# Antibody substitutions against a bacterial DUF4160 domain-containing protein

Target sequence: MPTVKNISSPYRFFFYSFDCNEPMHVHVQRERMACKFWLEPIALSKNHGFTSKELNTIREIIYNNRNKIVEAWHEHCGEASRSEN

Starting Fv, with heavy chain (HC) and light chain (LC) each numbered sequentially: VH: DVQLQESGPSLVKPSQTLSLTCSVTGDSTTFPTWSWIRKFPGNRLEYMGYVDDDGRTNYNPSLKSRISITRDTSKNQYYLDLNSVTTEDTATYYCANGFMDYWGQGTLVTVSA VL: DIVLTQSPATLSVTPGNSVSLSCRASQSVNDDFHWYQQKSHESPRLLIKYASERASGIPSRFRGRGRGTRFRLSINSVETEDFGMYFCQQSNSMPMTFGGGTKLEIK

Here is the predicted structure of the unmutated complex.
Amino acid sequence: MPTVKNISSPYRFFFYSFDCNEPMHVHVQRERMACKFWLEPIALSKNHGFTSKELNTIREIIYNNRNKIVEAWHEHCGEASRSEN
Amino acid sequence: DVQLQESGPSLVKPSQTLSLTCSVTGDSTTFPTWSWIRKFPGNRLEYMGYVDDDGRTNYNPSLKSRISITRDTSKNQYYLDLNSVTTEDTATYYCANGFMDYWGQGTLVTVSA
Amino acid sequence: DIVLTQSPATLSVTPGNSVSLSCRASQSVNDDFHWYQQKSHESPRLLIKYASERASGIPSRFRGRGRGTRFRLSINSVETEDFGMYFCQQSNSMPMTFGGGTKLEIK
């Protein structure tokens, strides 16, 4: 579950190692709370304990860092390897 | 608060399938993934794998096709099946949430003829 | 698999003294690195997450540091309840792996 680096926030952005067979997304964690957002388009997939206010904050952080998160996704999933499959 | 409890047989014969249940009770919070971990005699811990909200799984390659992790969302239960066990599968088995900050108490399973 | 090597295997300490435990990864895990305590007849307990963040309810005498391949857990002024096993764990790459443990025992 590698962490996406260089996002300044109280939230941890990360990937599960085997999520690469799905459309691009990112998992977000703070304390016991977790959620999943699709990246194309940016949309909430699942929420475990975040408030609507927090989800709006998280959505804004994802929007502002989308290129970084997408780059980290491709690095994690090895886009060249996936293209060959 | 969240509580996890493993249950199942404490003794399994070689070549059989080891089957364990993790029952989750307490707060209504549902974690996105659930893990199984085992501790061998001699204090070696091995991460076995997880199951997510959609029933998708991710297994330690060392267990190859012997392992199956499933869930029953209606019962808030998670299951481990380990096929074709040998004495080397003797261990204490734990369930935990995906962040591994909540663990069950563990259950010792002995594989012996 | 990423191998985590813990040292020392056993650490004897008089309560009140401070100790430091080491863990080395065979390749970089960035800060996707965690420390657990396990006392006799108990389940593992998360102490430090992401190299340096104390888990909820963990006393401030426990401190983690490191990044990449070298990590340390410090326990200032060891208390009697601190004796037991300590494990490092990485979550950067699957399979997640644990170190072999350090036993902290009374001197």

All structures and outcomes described here are computed predictions, plausible but untested by experiment.

## Candidate 1

The starting design is the first reference, and the substitution is LC Ser91 to Asp, in CDR-L3. The serine forms a backbone-to-backbone hydrogen bond with target Met1. The candidate ranks lower and cannot be placed reliably on the target. Aspartate has the same backbone groups, so its extra bulk or charge is the likelier problem.

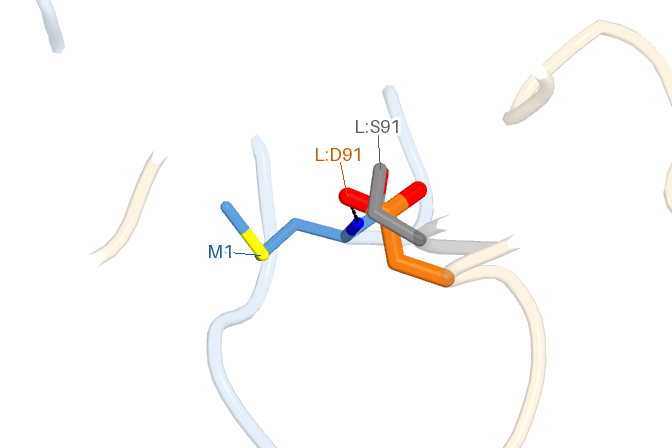
LC Ser91 to Asp beside target Met1, with the old side chain gray, the new one orange and the target blue. Only one of the repeated predictions is pictured each time, with dashes for its possible hydrogen bonds; a bond that most other predictions lack is treated as absent in the text.

## Candidate 2

This candidate combines HC Asn58 to Gly, HC Phe99 to Leu and LC Asp32 to Asn. On the target, Asn58 contacts Phe18, while Phe99 rests against Phe14 and Gln29. Asp32 touches Pro2, hydrogen-bonds to Thr3 and forms a salt bridge with Arg12. The combination ranks lower, with an uncertain binding mode. Lost packing or lost charge could be responsible.

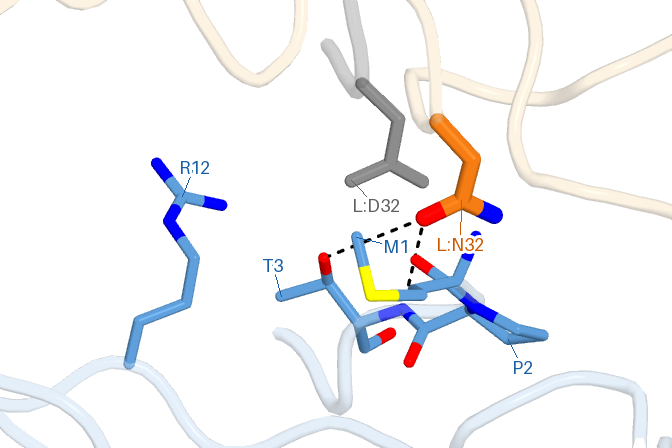
LC Asp32 to Asn with target Met1, Pro2, Thr3 and Arg12.

## Candidate 3

The substitutions are HC Asp54 to His, LC Asn30 to Ser and LC Met94 to Gly. The original residues respectively pair with target Lys46, hydrogen-bond to target Lys5 and lie against target Ser17. A lower rank follows, without a dependable structure. Giving up the salt bridge to the lysine may hurt, but the effects cannot be separated.

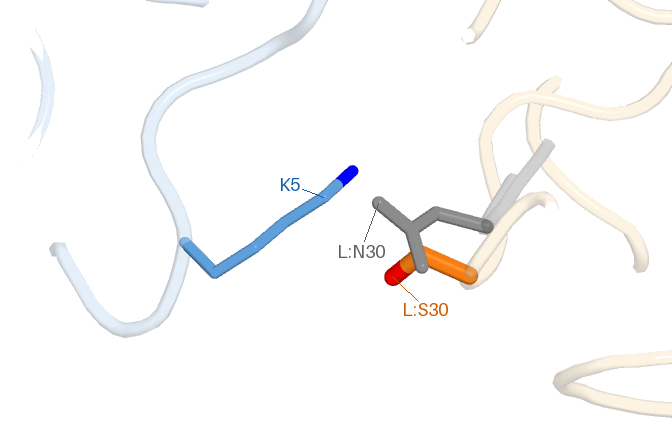
LC Asn30 to Ser near target Lys5.

## Candidate 4

HC Thr30 to Leu accompanies HC Asn58 to Arg and LC Asp32 to Ser. Thr30 meets target His48 through packing and a backbone hydrogen bond, Asn58 touches target Phe18, and Asp32 engages target Pro2, Thr3 and Arg12. This set ranks lower, and its placement is unclear. Removing an acid beside the target's arginine is one possible cause.

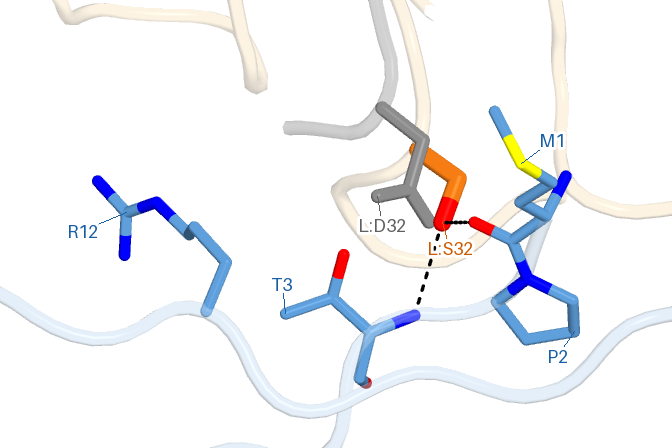
LC Asp32 to Ser with target Met1, Pro2, Thr3 and Arg12.

## Candidate 5

LC Tyr50 to Phe removes a hydroxyl from CDR-L2. The tyrosine lies against target Arg12 and hydrogen-bonds to it and to Gln29, both strand residues. The candidate ranks lower and yields no trustworthy complex. Because the ring remains, the hydroxyl probably matters at this polar patch.

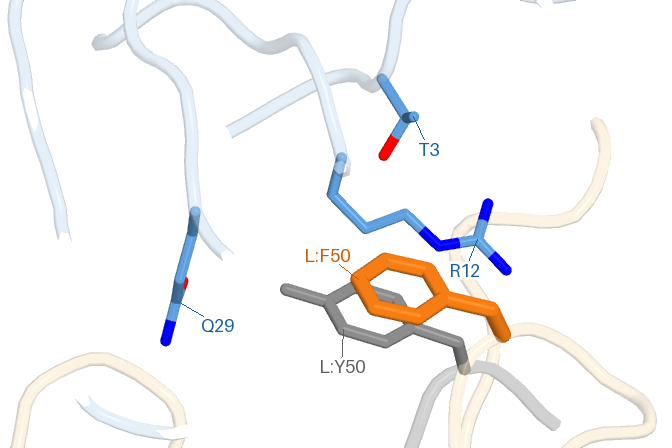
LC Tyr50 to Phe with target Thr3, Arg12 and Gln29.

## Candidate 6

LC Ser91 to Leu puts a hydrophobic side chain on the residue whose backbone bonds to target Met1. It ranks lower, with no clear docking arrangement. Since charged and nonpolar replacements fare alike, limited space is a reasonable inference.

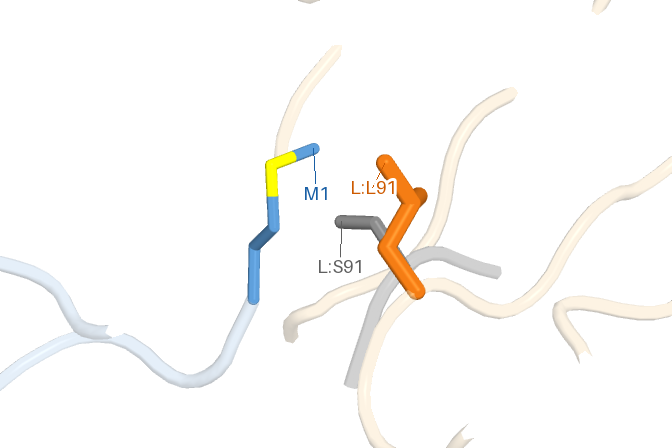
LC Ser91 to Leu beside target Met1.

## Candidate 7

HC Phe99 to Met alters the CDR-H3 residue that contacts target Phe14 and Gln29. The rank is lower and the geometry unresolved. Methionine keeps the hydrophobic character, but a flexible chain may cover these strand residues less well than a flat ring.

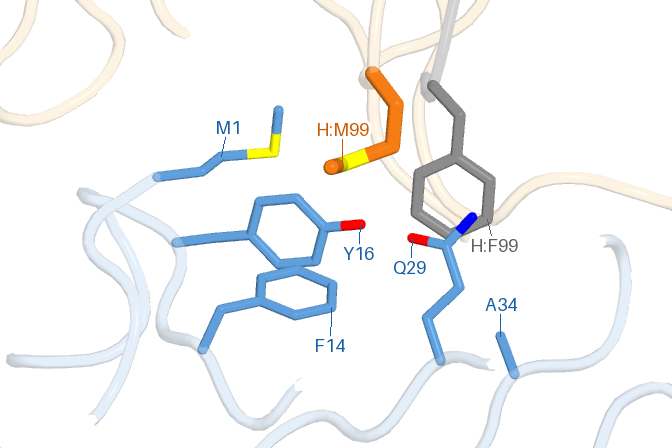
HC Phe99 to Met among target Met1, Phe14, Tyr16, Gln29 and Ala34.

## Candidate 8

Here HC Phe99 to Leu joins LC Tyr50 to Gly and LC Met94 to Ile. On the target, Phe99 meets Phe14 and Gln29, Tyr50 bonds to Arg12 and Gln29, and Met94 touches Ser17. Together they rank lower, leaving the binding mode in doubt. Losing both rings around Gln29 is a plausible reason, though no substitution is isolated.

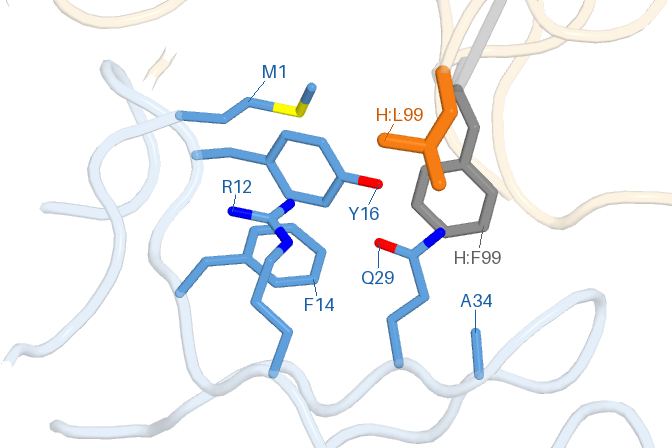
HC Phe99 to Leu, overlaid on the reference pose, with target Met1, Arg12, Phe14, Tyr16, Gln29 and Ala34.

## Candidate 9

The changes are HC Thr30 to Ala, HC Gly98 to Arg and HC Tyr102 to His. Thr30 contacts target His48, Gly98 only grazes target Met1, and Tyr102 leans on target Arg32. The candidate ranks lower, and its contacts cannot be read reliably. A long, charged arginine may suit the methionine's surroundings poorly, although either other change could contribute.

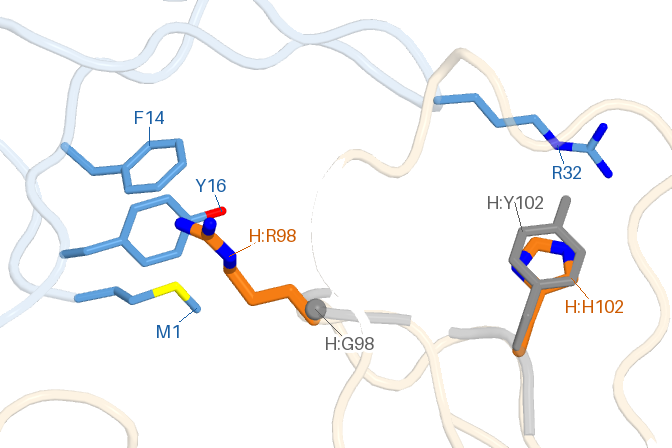
HC Gly98 to Arg and HC Tyr102 to His, overlaid on the reference pose, with target Met1, Phe14, Tyr16 and Arg32.

## Candidate 10

HC Arg56 to Lys is combined with LC Ser93 to Leu and LC Met94 to Asp. Arg56 forms a salt bridge with target Glu22 but sits near the similarly charged target Lys36. Ser93 has no lasting contact, and Met94 rests on target Ser17.

The candidate ranks far higher and becomes the reference, carrying all three substitutions forward. Lys56 retains both charge interactions, and Leu93 still makes no consistent contact. Asp94 now hydrogen-bonds to Ser17, in a short target helix. A carboxylate is a natural partner for a serine, but this comparison cannot assign the credit.

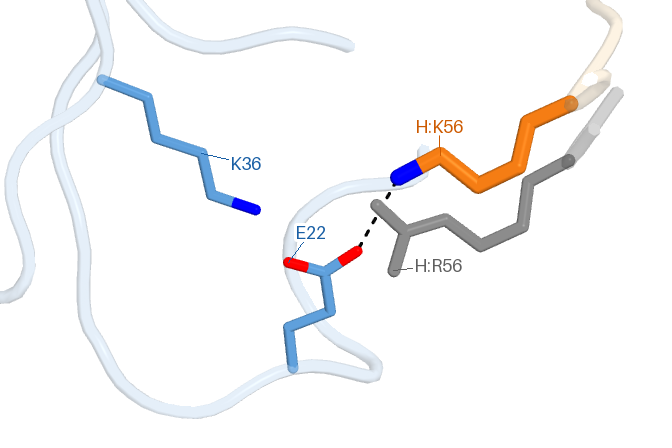
HC Arg56 to Lys with target Glu22 and Lys36.

## Candidate 11

The substitutions are HC Asp27 to Glu, HC Asn58 to Ile and HC Phe99 to Tyr. In the reference, Asp27 pairs with target Arg32, Asn58 brushes target Ser17 and Phe18, and Phe99 contacts target Phe14 and Gln29.

The rank is essentially unchanged, so the reference stays. Ile58 fits more closely against Ser17 and Phe18, but Glu27 loses the salt bridge and Tyr99 keeps only Gln29. Packing also lapses between HC Pro32 and target Ala34, and between HC Asp53 and target His48. Gains and losses may cancel.

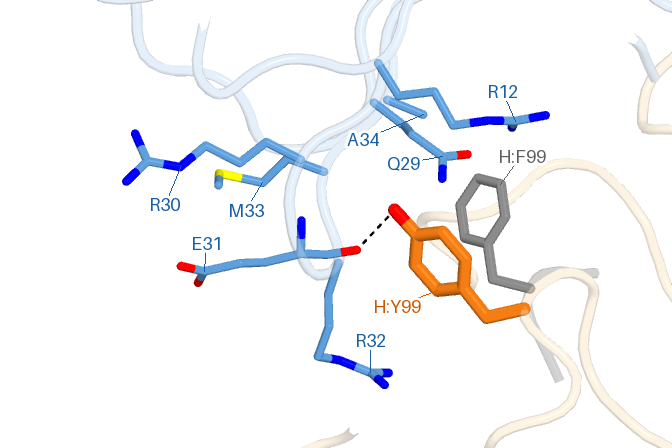
HC Phe99 to Tyr with target Arg12, Gln29, Arg32, Ala34 and neighbors.

## Candidate 12

LC Asp94 to Ser shortens and neutralizes the residue that hydrogen-bonds to target Ser17. This ranks lower. The new serine scarcely reaches Ser17, which suggests that the aspartate's bond contributes to the reference's standing.

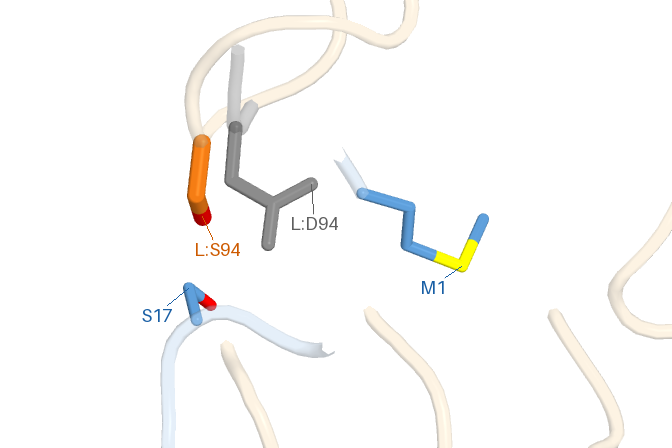
LC Asp94 to Ser with target Met1 and Ser17.

## Candidate 13

LC Asp32 to Glu lengthens a CDR-L1 side chain by one methylene. In the reference, the aspartate hydrogen-bonds to the backbone and side chain of target Thr3. The candidate ranks far lower, with no credible placement. Charge is preserved, so precise reach to this target loop is probably what counts.

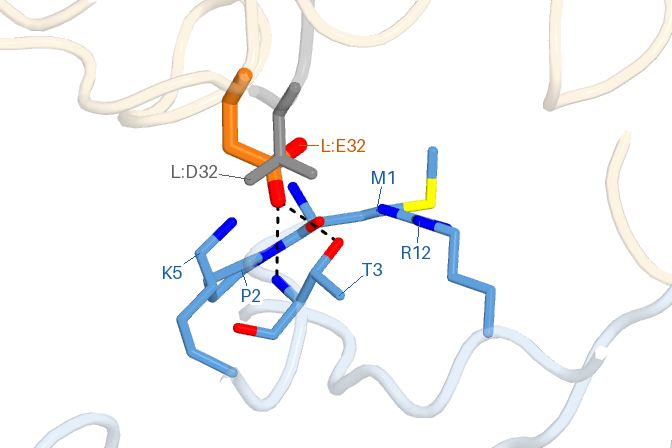
LC Asp32 to Glu with target Met1, Pro2, Thr3, Lys5 and Arg12.

## Candidate 14

HC Asn58 to Tyr enlarges a CDR-H2 residue that lightly touches target Ser17 and Phe18. It ranks about level with the reference and is not kept. The ring merely skims Phe18. Elsewhere, LC Asp31 gains a salt bridge to target Arg12, LC Tyr50 loses its hydrogen bond to that arginine, and HC Asp53 stops packing against target His48. These shifts may offset each other.

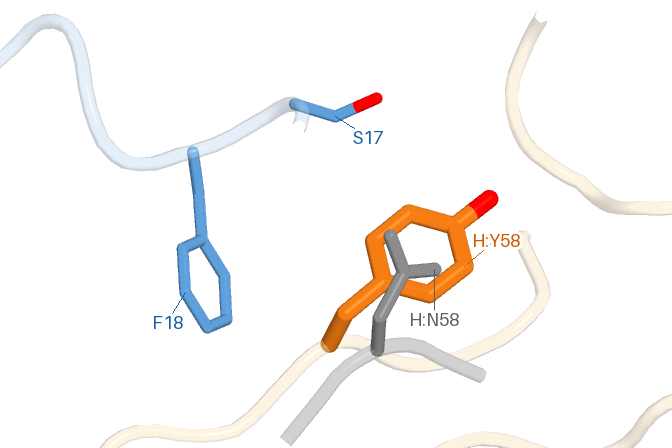
HC Asn58 to Tyr near target Ser17 and Phe18.

## Candidate 15

LC Tyr50 to Pro replaces the residue that rests against and hydrogen-bonds to target Arg12. The result ranks lower. Proline makes only glancing contact with target Thr3 and Arg12. LC Asp32 gains a salt bridge to Arg12, but this apparently cannot compensate for the missing ring and hydroxyl.

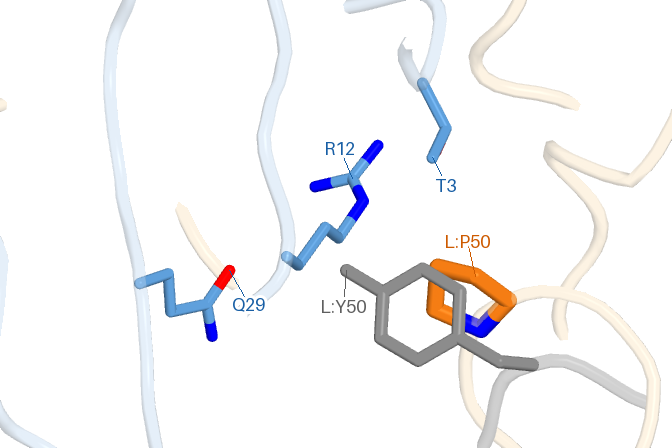
LC Tyr50 to Pro with target Thr3, Arg12 and Gln29.

## Candidate 16

HC Gly98 to Val adds a branched side chain where CDR-H3 only just reaches target Met1. The candidate ranks far higher and becomes the reference. Val98 nestles against Met1, which HC Phe99 now also contacts. New hydrogen bonds link HC Thr33 to target Tyr16, and HC Thr30 to the backbone of target Arg32. A compact nonpolar group, unlike the arginine tried earlier, probably fills a gap beside the methionine and settles the neighboring loops.

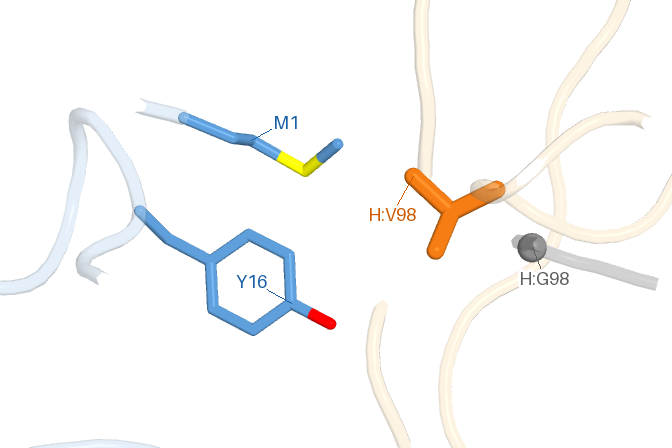
HC Gly98 to Val with target Met1 and Tyr16.

## What the target asks of a binder

Candidate 16 is the best design overall. It ranks far higher than the start, with a moderately confident predicted interface, and carries HC Arg56 to Lys, HC Gly98 to Val, LC Ser93 to Leu and LC Met94 to Asp.

Final sequence: VH: DVQLQESGPSLVKPSQTLSLTCSVTGDSTTFPTWSWIRKFPGNRLEYMGYVDDDGKTNYNPSLKSRISITRDTSKNQYYLDLNSVTTEDTATYYCANVFMDYWGQGTLVTVSA VL: DIVLTQSPATLSVTPGNSVSLSCRASQSVNDDFHWYQQKSHESPRLLIKYASERASGIPSRFRGRGRGTRFRLSINSVETEDFGMYFCQQSNLDPMTFGGGTKLEIK

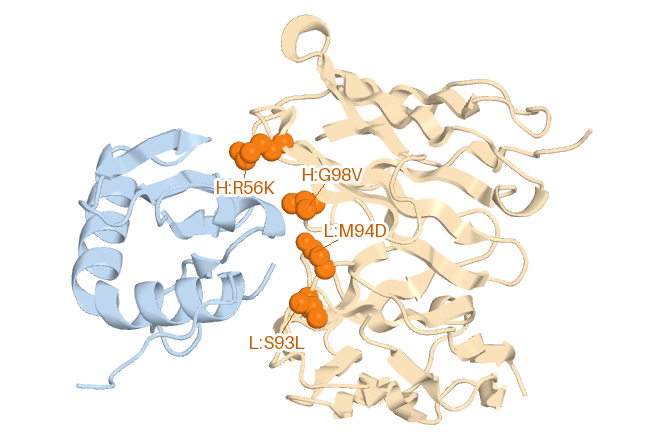
The final complex, with the target pale blue, the binder pale orange and side chains that differ from the start as orange spheres.

Around target Met1, the predictions favor nonpolar packing from HC Val98, HC Phe99 and LC Met96, with a small serine at LC 91. They also favor an aromatic ring at HC 99, against target Phe14 and Gln29.

The preferred polar partners are aspartate at LC 32 for target Thr3, tyrosine at LC 50 for target Arg12, and aspartate at LC 94 for target Ser17. In the model, HC Asp53 and Asp54 also pair with target Lys46, and HC Lys56 with target Glu22, though none is tested alone. HC 58 appears comparatively tolerant.

The predictions argue against enlarging LC Ser91, lengthening LC Asp32, shortening LC Asp94, removing the hydroxyl of LC Tyr50 or replacing the ring at HC 99 with a flexible chain.